Editing a minibinder against an HTH cro/C1-type domain

How does a protein grip a surface made largely of arginine, lysine and glutamine? These side chains are long, flexible and comfortable in water, and a binder has to make up for the water it displaces. That was the problem posed by this site on an HTH cro/C1-type domain-containing protein from Actinomycetes.

The target sequence was: MPSDPLPAWVLTRRQAVGDAIRAARGRRQLSQEALGELTGLDRKTINRIEQGTHSTLLDHLLLIADALDVPLADLVR

The starting design, a helical minibinder of 92 residues, was: SPRRTLEKARDFARRTALRLLRGASPGERRAALARLDRLHDRSVAEMAALRPKSREEERRQTRIEAGDLIDDVFGELDVDVDAIHRELARLL

The predicted pose of the binder on its target:
Amino acid sequence: MPSDPLPAWVLTRRQAVGDAIRAARGRRQLSQEALGELTGLDRKTINRIEQGTHSTLLDHLLLIADALDVPLADLVR
Amino acid sequence: SPRRTLEKARDFARRTALRLLRGASPGERRAALARLDRLHDRSVAEMAALRPKSREEERRQTRIEAGDLIDDVFGELDVDVDAIHRELARLL
Repeated sequence: MPSDPLPAWVLTRRQAVGDAIRAARGRRQLSQEALGELTGLDRKTINRIEQGTHSTLLDHLLLIADALDVPLADLVR
Repeated sequence: SPRRTLEKARDFARRTALRLLRGASPGERRAALARLDRLHDRSVAEMAALRPKSREEERRQTRIEAGDLIDDVFGELDVDVDAIHRELARLL
């Protein structure tokens, strides 16, 4: 339930979003630190988003998509 | 070569993890080293998928992949990850 552990499909999709971000960052030859500088997010936050271990804020996804110059839709498919 | 650089990063990460996890249980150390091996294999695969346009770009991409290994292994630990990055940079 939403007030309890999230469904497995949500966790799987969260990890896929993180993987897409990592791939896009790799194509831009950016370290996690550099992406953090571009987005205003710290390195640990970027790492957590890419690994999918924590719930990611929509605002963070918007900042990352903008910094990587990709549509948000490409990151969340 | 890119492979050699990634192996240096893996070996450095292994030594650092063993040092930082000296007080951890044998199970925790084994889990961390197993995770490191998996992440190293991913780094090798990701580097192979990249298509650098020059030797300089290849070196830059390889250093980024090596740094990503550090972030992936140590980023959720309560350690000074920036110091670990600086140490790796001196090695490479």

All structures, and all judgments of whether an edit strengthened, weakened or preserved binding, were computed rather than measured.

In the starting model, binder helix 3 lay across the site, flanked by contacts from helices 2 and 4. The target offered basic residues, including Arg22, Arg25 and Arg43, among the amides Gln29, Gln32, Asn47 and Gln51. Each mutant was made from the best binder so far, called the parent.

1. H85K changed a helix 4 histidine that rested against target Arg43 and hydrogen-bonded to it. The edit was evaluated for its effect on binding, and the prediction was unfavorable. The lysine kept neither contact and put a positive charge near the arginine, so repulsion probably added to the loss.

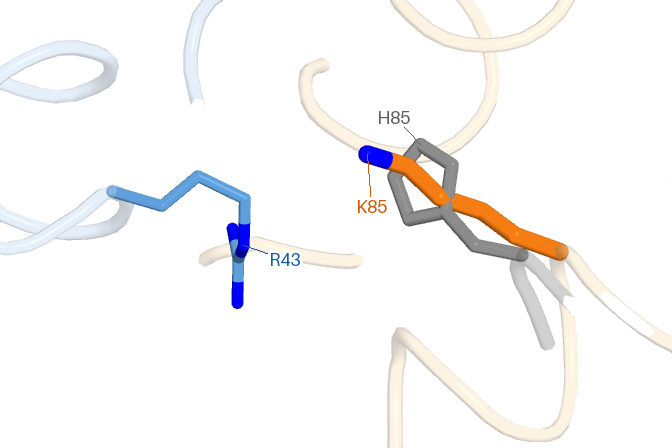
H85K beside target Arg43, with the old side chain in gray, the new one in orange and the target residue in blue. Only one of the repeated predictions is pictured each time, with dashes for its possible hydrogen bonds; the text goes by what most predictions agree on, which may be fewer bonds.

2. G75L replaced a helix 3 glycine that only grazed target Lys44 and Asn47. With this edit, the binder was expected to bind better. The leucine settled against target Asn47 and binder Asp72 against target Gln51, although binder Asp71 and His85 each lost a hydrogen bond. Added packing and leucine's greater preference for helices may both have helped. This mutant became the parent.

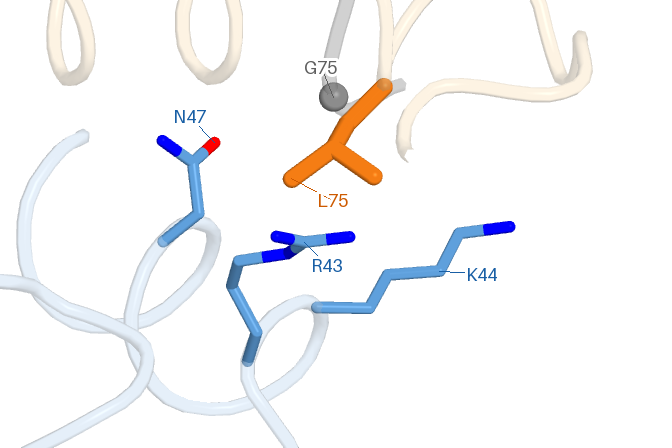
G75L with target Arg43, Lys44 and Asn47.

3. I64K altered a helix 3 isoleucine nestled against target Gln29 and Leu30. The binder bearing it was predicted to stick less well than the parent. The lysine still reached both residues, but its charge sat near target Arg25, and binder Asp68 lost its packing against target Arg22. A positive charge seemed unwelcome here.

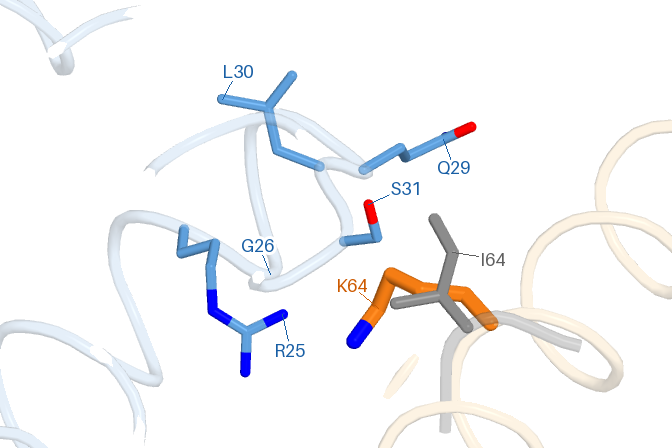
I64K among target Arg25, Gly26, Gln29, Leu30 and Ser31.

4. V81S changed a helix 4 valine that brushed target Arg43. Relative to the parent, it made for a poorer binder in the calculation. The serine did gain a hydrogen bond to that arginine, so the contacts did not explain the result. Valine may have mattered to the binder's own packing.

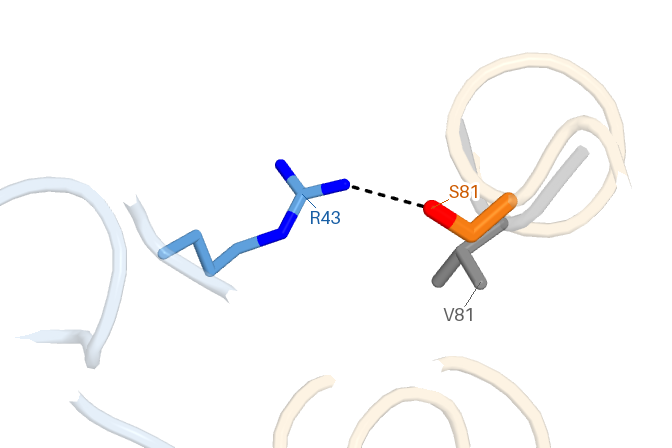
V81S next to target Arg43.

5. D71H replaced a helix 3 aspartate that lay against target Arg43 and formed a salt bridge with it. The predicted effect was much weaker binding. The mutant could not be placed reliably on the target, so any reason was conjecture, but the ring may have been too bulky for this position.

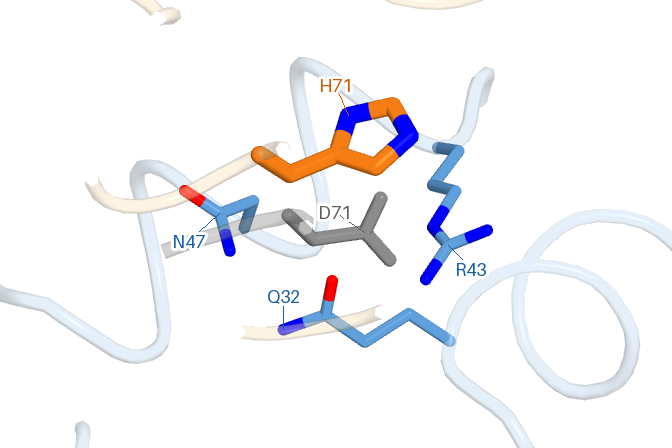
D71H with target Gln32, Arg43 and Asn47.

6. D68L removed a helix 3 aspartate that leaned on target Arg22 and made salt bridges to both it and target Arg25. The computed verdict on binding was unfavorable. Leucine touched target Arg22 and Gln32 but could pair with neither charge, and the bridge from binder Glu46 to target Arg22 also disappeared. Nonpolar contact was apparently a poor substitute for these ion pairs.

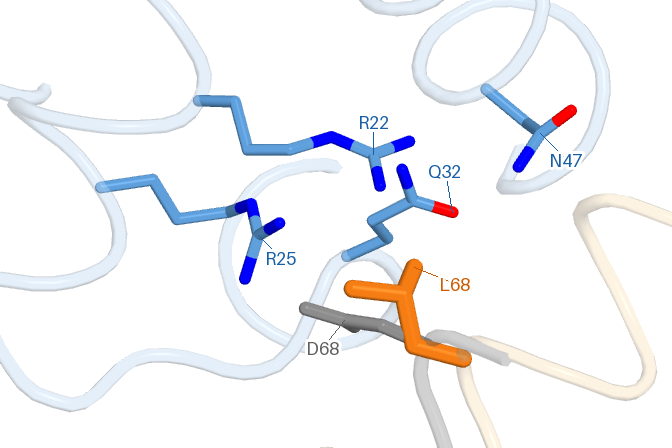
D68L facing target Arg22, Arg25, Gln32 and Asn47.

7. D72Q changed the aspartate one turn farther along, which formed a salt bridge with target Arg22, hydrogen-bonded to target Asn47, and met target Gln51 through packing and a backbone hydrogen bond. Once edited, the binder was predicted to bind far worse. Glutamine retained only the contacts with Gln51. Binder Glu65 picked up a bridge to target Arg22, but that seemingly could not replace a short acid serving two partners at once.

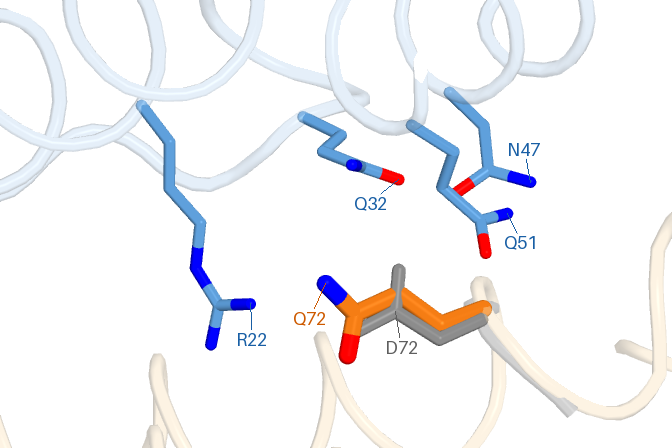
D72Q with target Arg22, Gln32, Asn47 and Gln51.

8. D72R reversed the charge of that same aspartate, the partner of target Arg22, Asn47 and Gln51. This mutant was expected to hold the target far less well than the parent. No dependable arrangement of the complex emerged. Plausibly, a long cation facing target Arg22 turned attraction into repulsion.

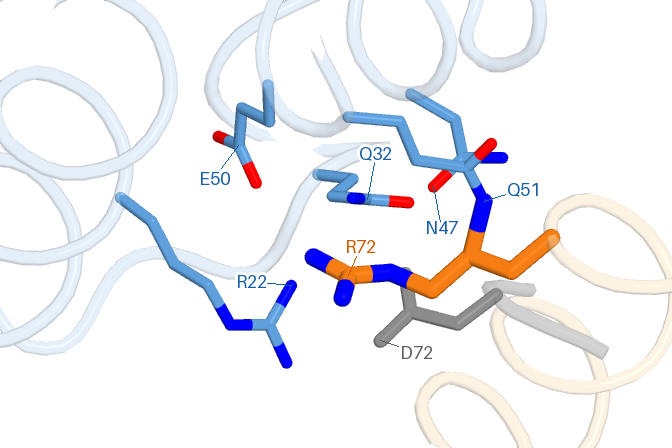
D72R among target Arg22, Gln32, Asn47, Glu50 and Gln51.

9. L39Y enlarged a helix 2 leucine that scarcely reached target Gln51. Compared with the parent, it gave a poorer predicted binder. The tyrosine hydrogen-bonded to Gln51, but binder Arg35 lost its own bond to that residue and binder Asp72 its packing there. The new bond may have displaced more useful contacts, even though binder Glu76 gained a salt bridge to target Lys44.

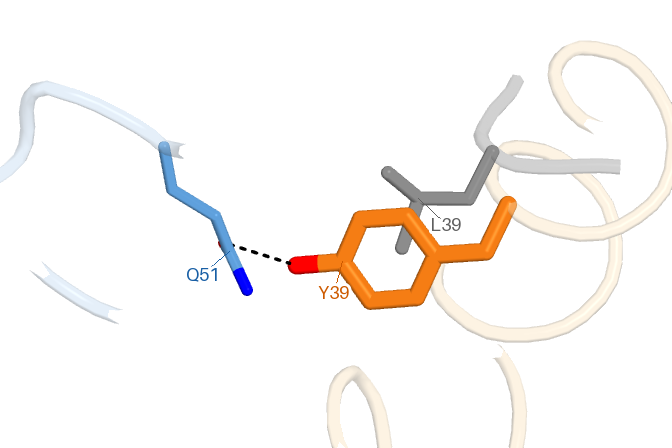
L39Y beside target Gln51.

10. D71S shortened the helix 3 aspartate that paired with target Arg43. The likely effect, as modelled, was weaker binding. Serine made only glancing contact with target Gln32, Arg43 and Asn47. Although polar, it was probably too short to replace the lost salt bridge with anything useful.

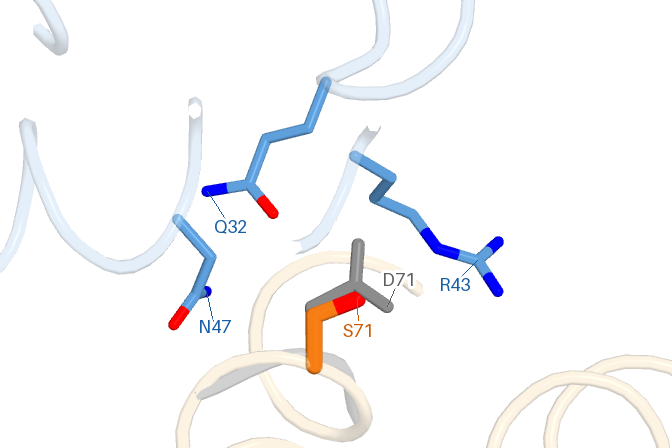
D71S with target Gln32, Arg43 and Asn47.

11. T5V changed a helix 1 threonine that had no lasting contact with the target. When its effect on binding was computed, the call was neutral. The valine made no consistent contact either, as suited a swap of similar shapes away from the interface. The edit was not carried forward.

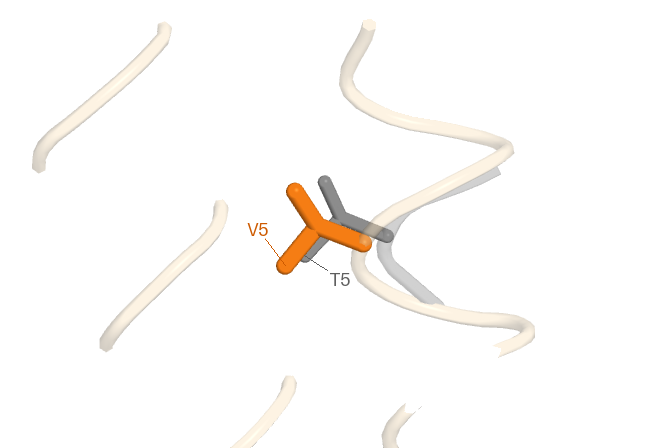
T5V, with no target residue near enough to be drawn.

12. D68Q put an amide in place of the aspartate bridging target Arg22 and Arg25. With this edit made, the binder was expected to bind worse. Glutamine instead lay against target Gln32 and hydrogen-bonded to it, while binder Ile64 shifted from target Gln29 and Leu30 to Ser31. Together with D68L, this suggested that position 68 needed the negative charge itself.

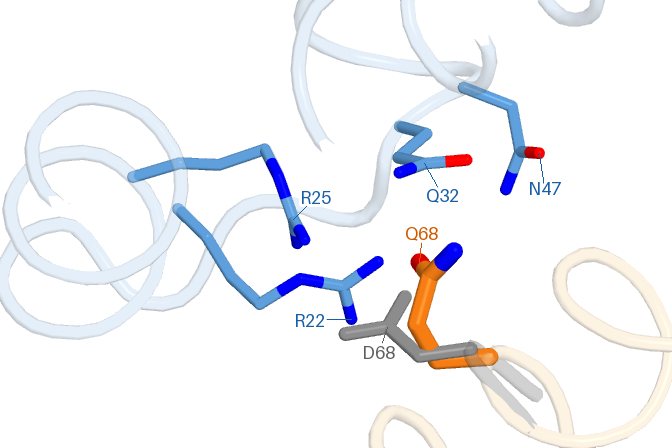
D68Q facing target Arg22, Arg25, Gln32 and Asn47.

13. D72P placed proline in helix 3, where aspartate had engaged target Arg22, Asn47 and Gln51. The binder carrying it was predicted to stick far worse than the parent. Of those contacts, only packing against Gln51 survived, and binder Glu65 again paired with target Arg22. Besides lacking the carboxylate, proline cannot donate a backbone hydrogen bond and may have strained the helix.

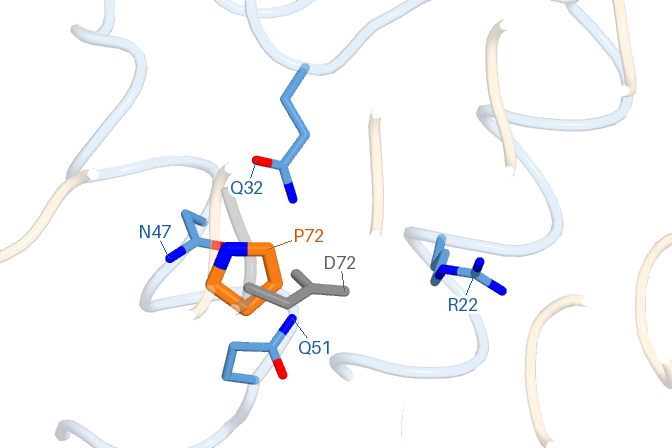
D72P with target Arg22, Gln32, Asn47 and Gln51.

14. D71L exchanged the aspartate paired with target Arg43 for a similarly branched but nonpolar residue. Relative to the parent, the edit made a far poorer binder by prediction. The calculation found no trustworthy placement on the target. A hydrocarbon here may have kept water from the polar neighbors while offering them no hydrogen bonds in return.

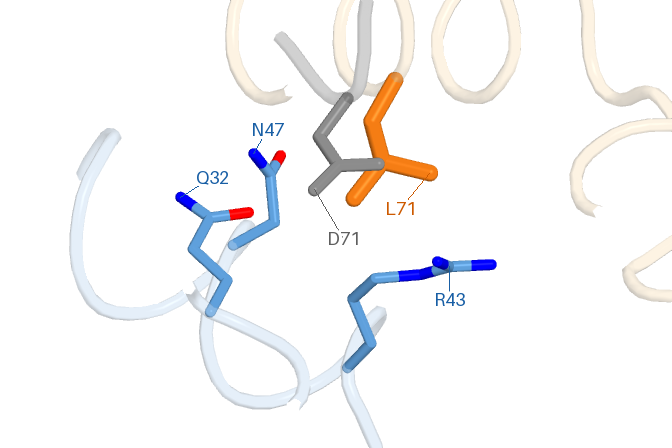
D71L laid onto the parent's pose, with target Gln32, Arg43 and Asn47.

15. D71N converted the same aspartate, still bridged to target Arg43, into its amide. The expected effect was stronger binding. Asparagine gave up the arginine and hydrogen-bonded to target Gln32 and Glu33. It has aspartate's reach but can also donate hydrogen bonds, so size and polarity appeared to matter more here than charge. The parent now carried D71N/G75L.

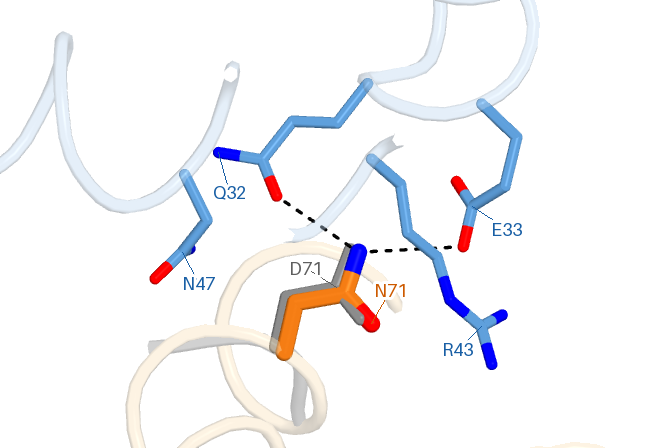
D71N among target Gln32, Glu33, Arg43 and Asn47.

16. D72L replaced the aspartate that, in this parent too, linked target Arg22 and Asn47 and rested on target Gln51. The computed assessment of binding was strongly unfavorable. Leucine kept only the contact with Gln51, and binder Arg35 lost its hydrogen bond to that residue. Like the other edits at position 72, this pointed to a need for a well-placed carboxylate.

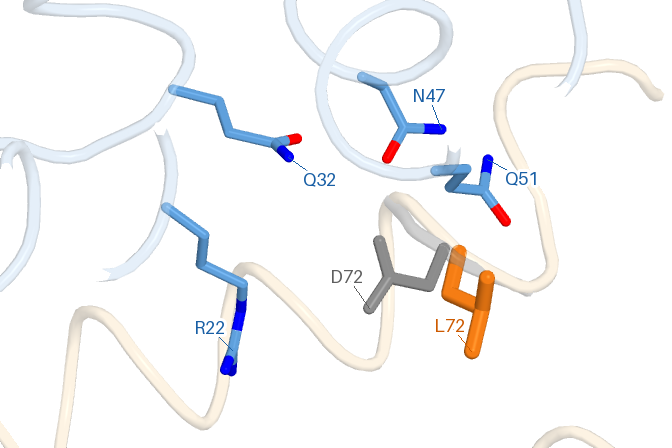
D72L with target Arg22, Gln32, Asn47 and Gln51.

17. V81W put a large ring in helix 4, where valine had lightly touched target Arg43. So edited, the binder was predicted to bind far worse. Tryptophan lay against that arginine, but contacts changed across the interface: binder Leu75 traded target Arg43 for Arg48, binder Arg35 lost target Gln51, and binder Leu50 lost target Arg27. Despite some new contacts, the bulk may have disturbed the binder's seating. With serine also disfavored, a compact nonpolar residue seemed to fit best.

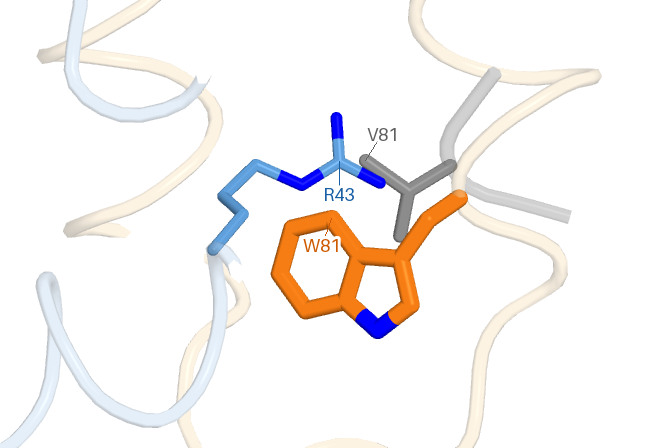
V81W next to target Arg43.

18. L50F changed a leucine in the loop between helices 2 and 3 that sat against target Gly26 and Arg27. The binder bearing it stuck better than the parent in the prediction. Phenylalanine rested on target Gln29 instead, and the hydrogen bonding of binder Glu57 and Arg60 to that residue now relied on backbone groups. The broad ring may have covered the glutamine more effectively than leucine had covered its own neighbors. The edit joined the parent.

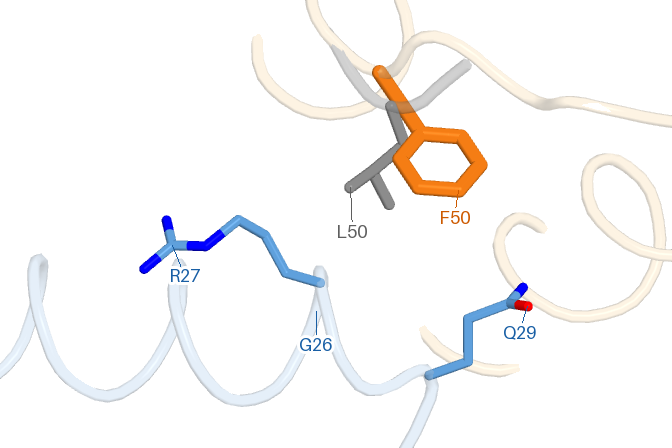
L50F with target Gly26, Arg27 and Gln29.

19. I64S trimmed the helix 3 isoleucine lying against target Gln29 and Leu30. Set beside the parent, the mutant was a far poorer binder as modelled. Serine lost both contacts and merely skimmed target Arg25, while binder Glu57 and Arg60 lost their hydrogen bonds to target Gln29. Isoleucine's uncharged bulk probably supported the polar contacts around it.

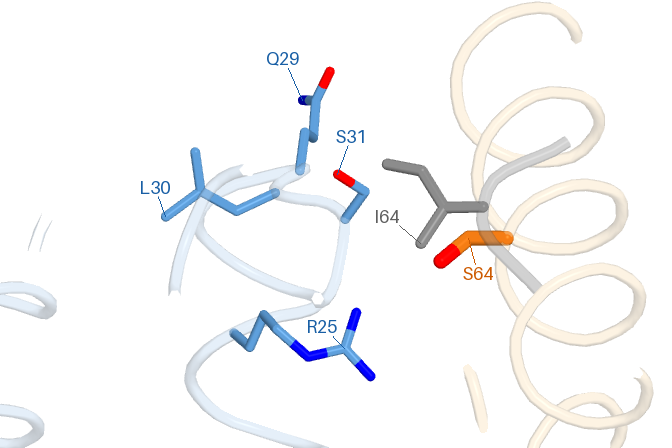
I64S among target Arg25, Gln29, Leu30 and Ser31.

The best design carried L50F/D71N/G75L. It was predicted to bind far better than the starting design, and its interface was modelled with confidence.

Its sequence was: SPRRTLEKARDFARRTALRLLRGASPGERRAALARLDRLHDRSVAEMAAFRPKSREEERRQTRIEAGDLINDVFLELDVDVDAIHRELARLL

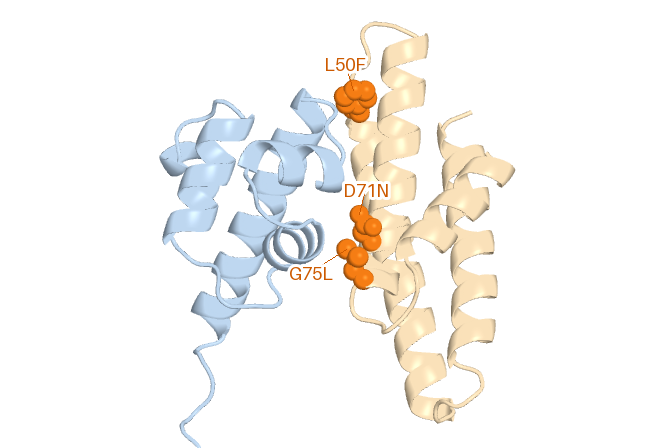
The whole final complex, with the target in pale blue, the binder in pale orange and the side chains that differ from the start as orange spheres.

What did this target want from a binder? The predictions favored an interface carried by helix 3, with aspartate at position 68 facing target Arg22 and Arg25, and aspartate at 72 joining target Arg22 to Asn47. Every replacement tried at either position was disfavored, most severely at 72. Position 71 did best with a polar residue of aspartate's size, preferably asparagine, bonded to target Gln32 and Glu33. In the final model, binder Glu76 also paired with target Lys44 and Arg48, and binder Asp82 with target Arg43, though no edit tested these two acids.

Around that polar center, the predictions favored nonpolar side chains resting on the target's amides and their neighbors: phenylalanine at 50 on target Gln29, isoleucine at 64 on target Gln29 and Leu30, and leucine at 75 on target Arg43 and Asn47. They preferred valine at 81 and leucine at 39 to replacements that added a direct contact. They argued against positive charge at 64, 72 or 85 near the target's arginines, against shrinking 64, against a bulky, nonpolar or very short residue at 71, and against giving up the acid at 68 or 72.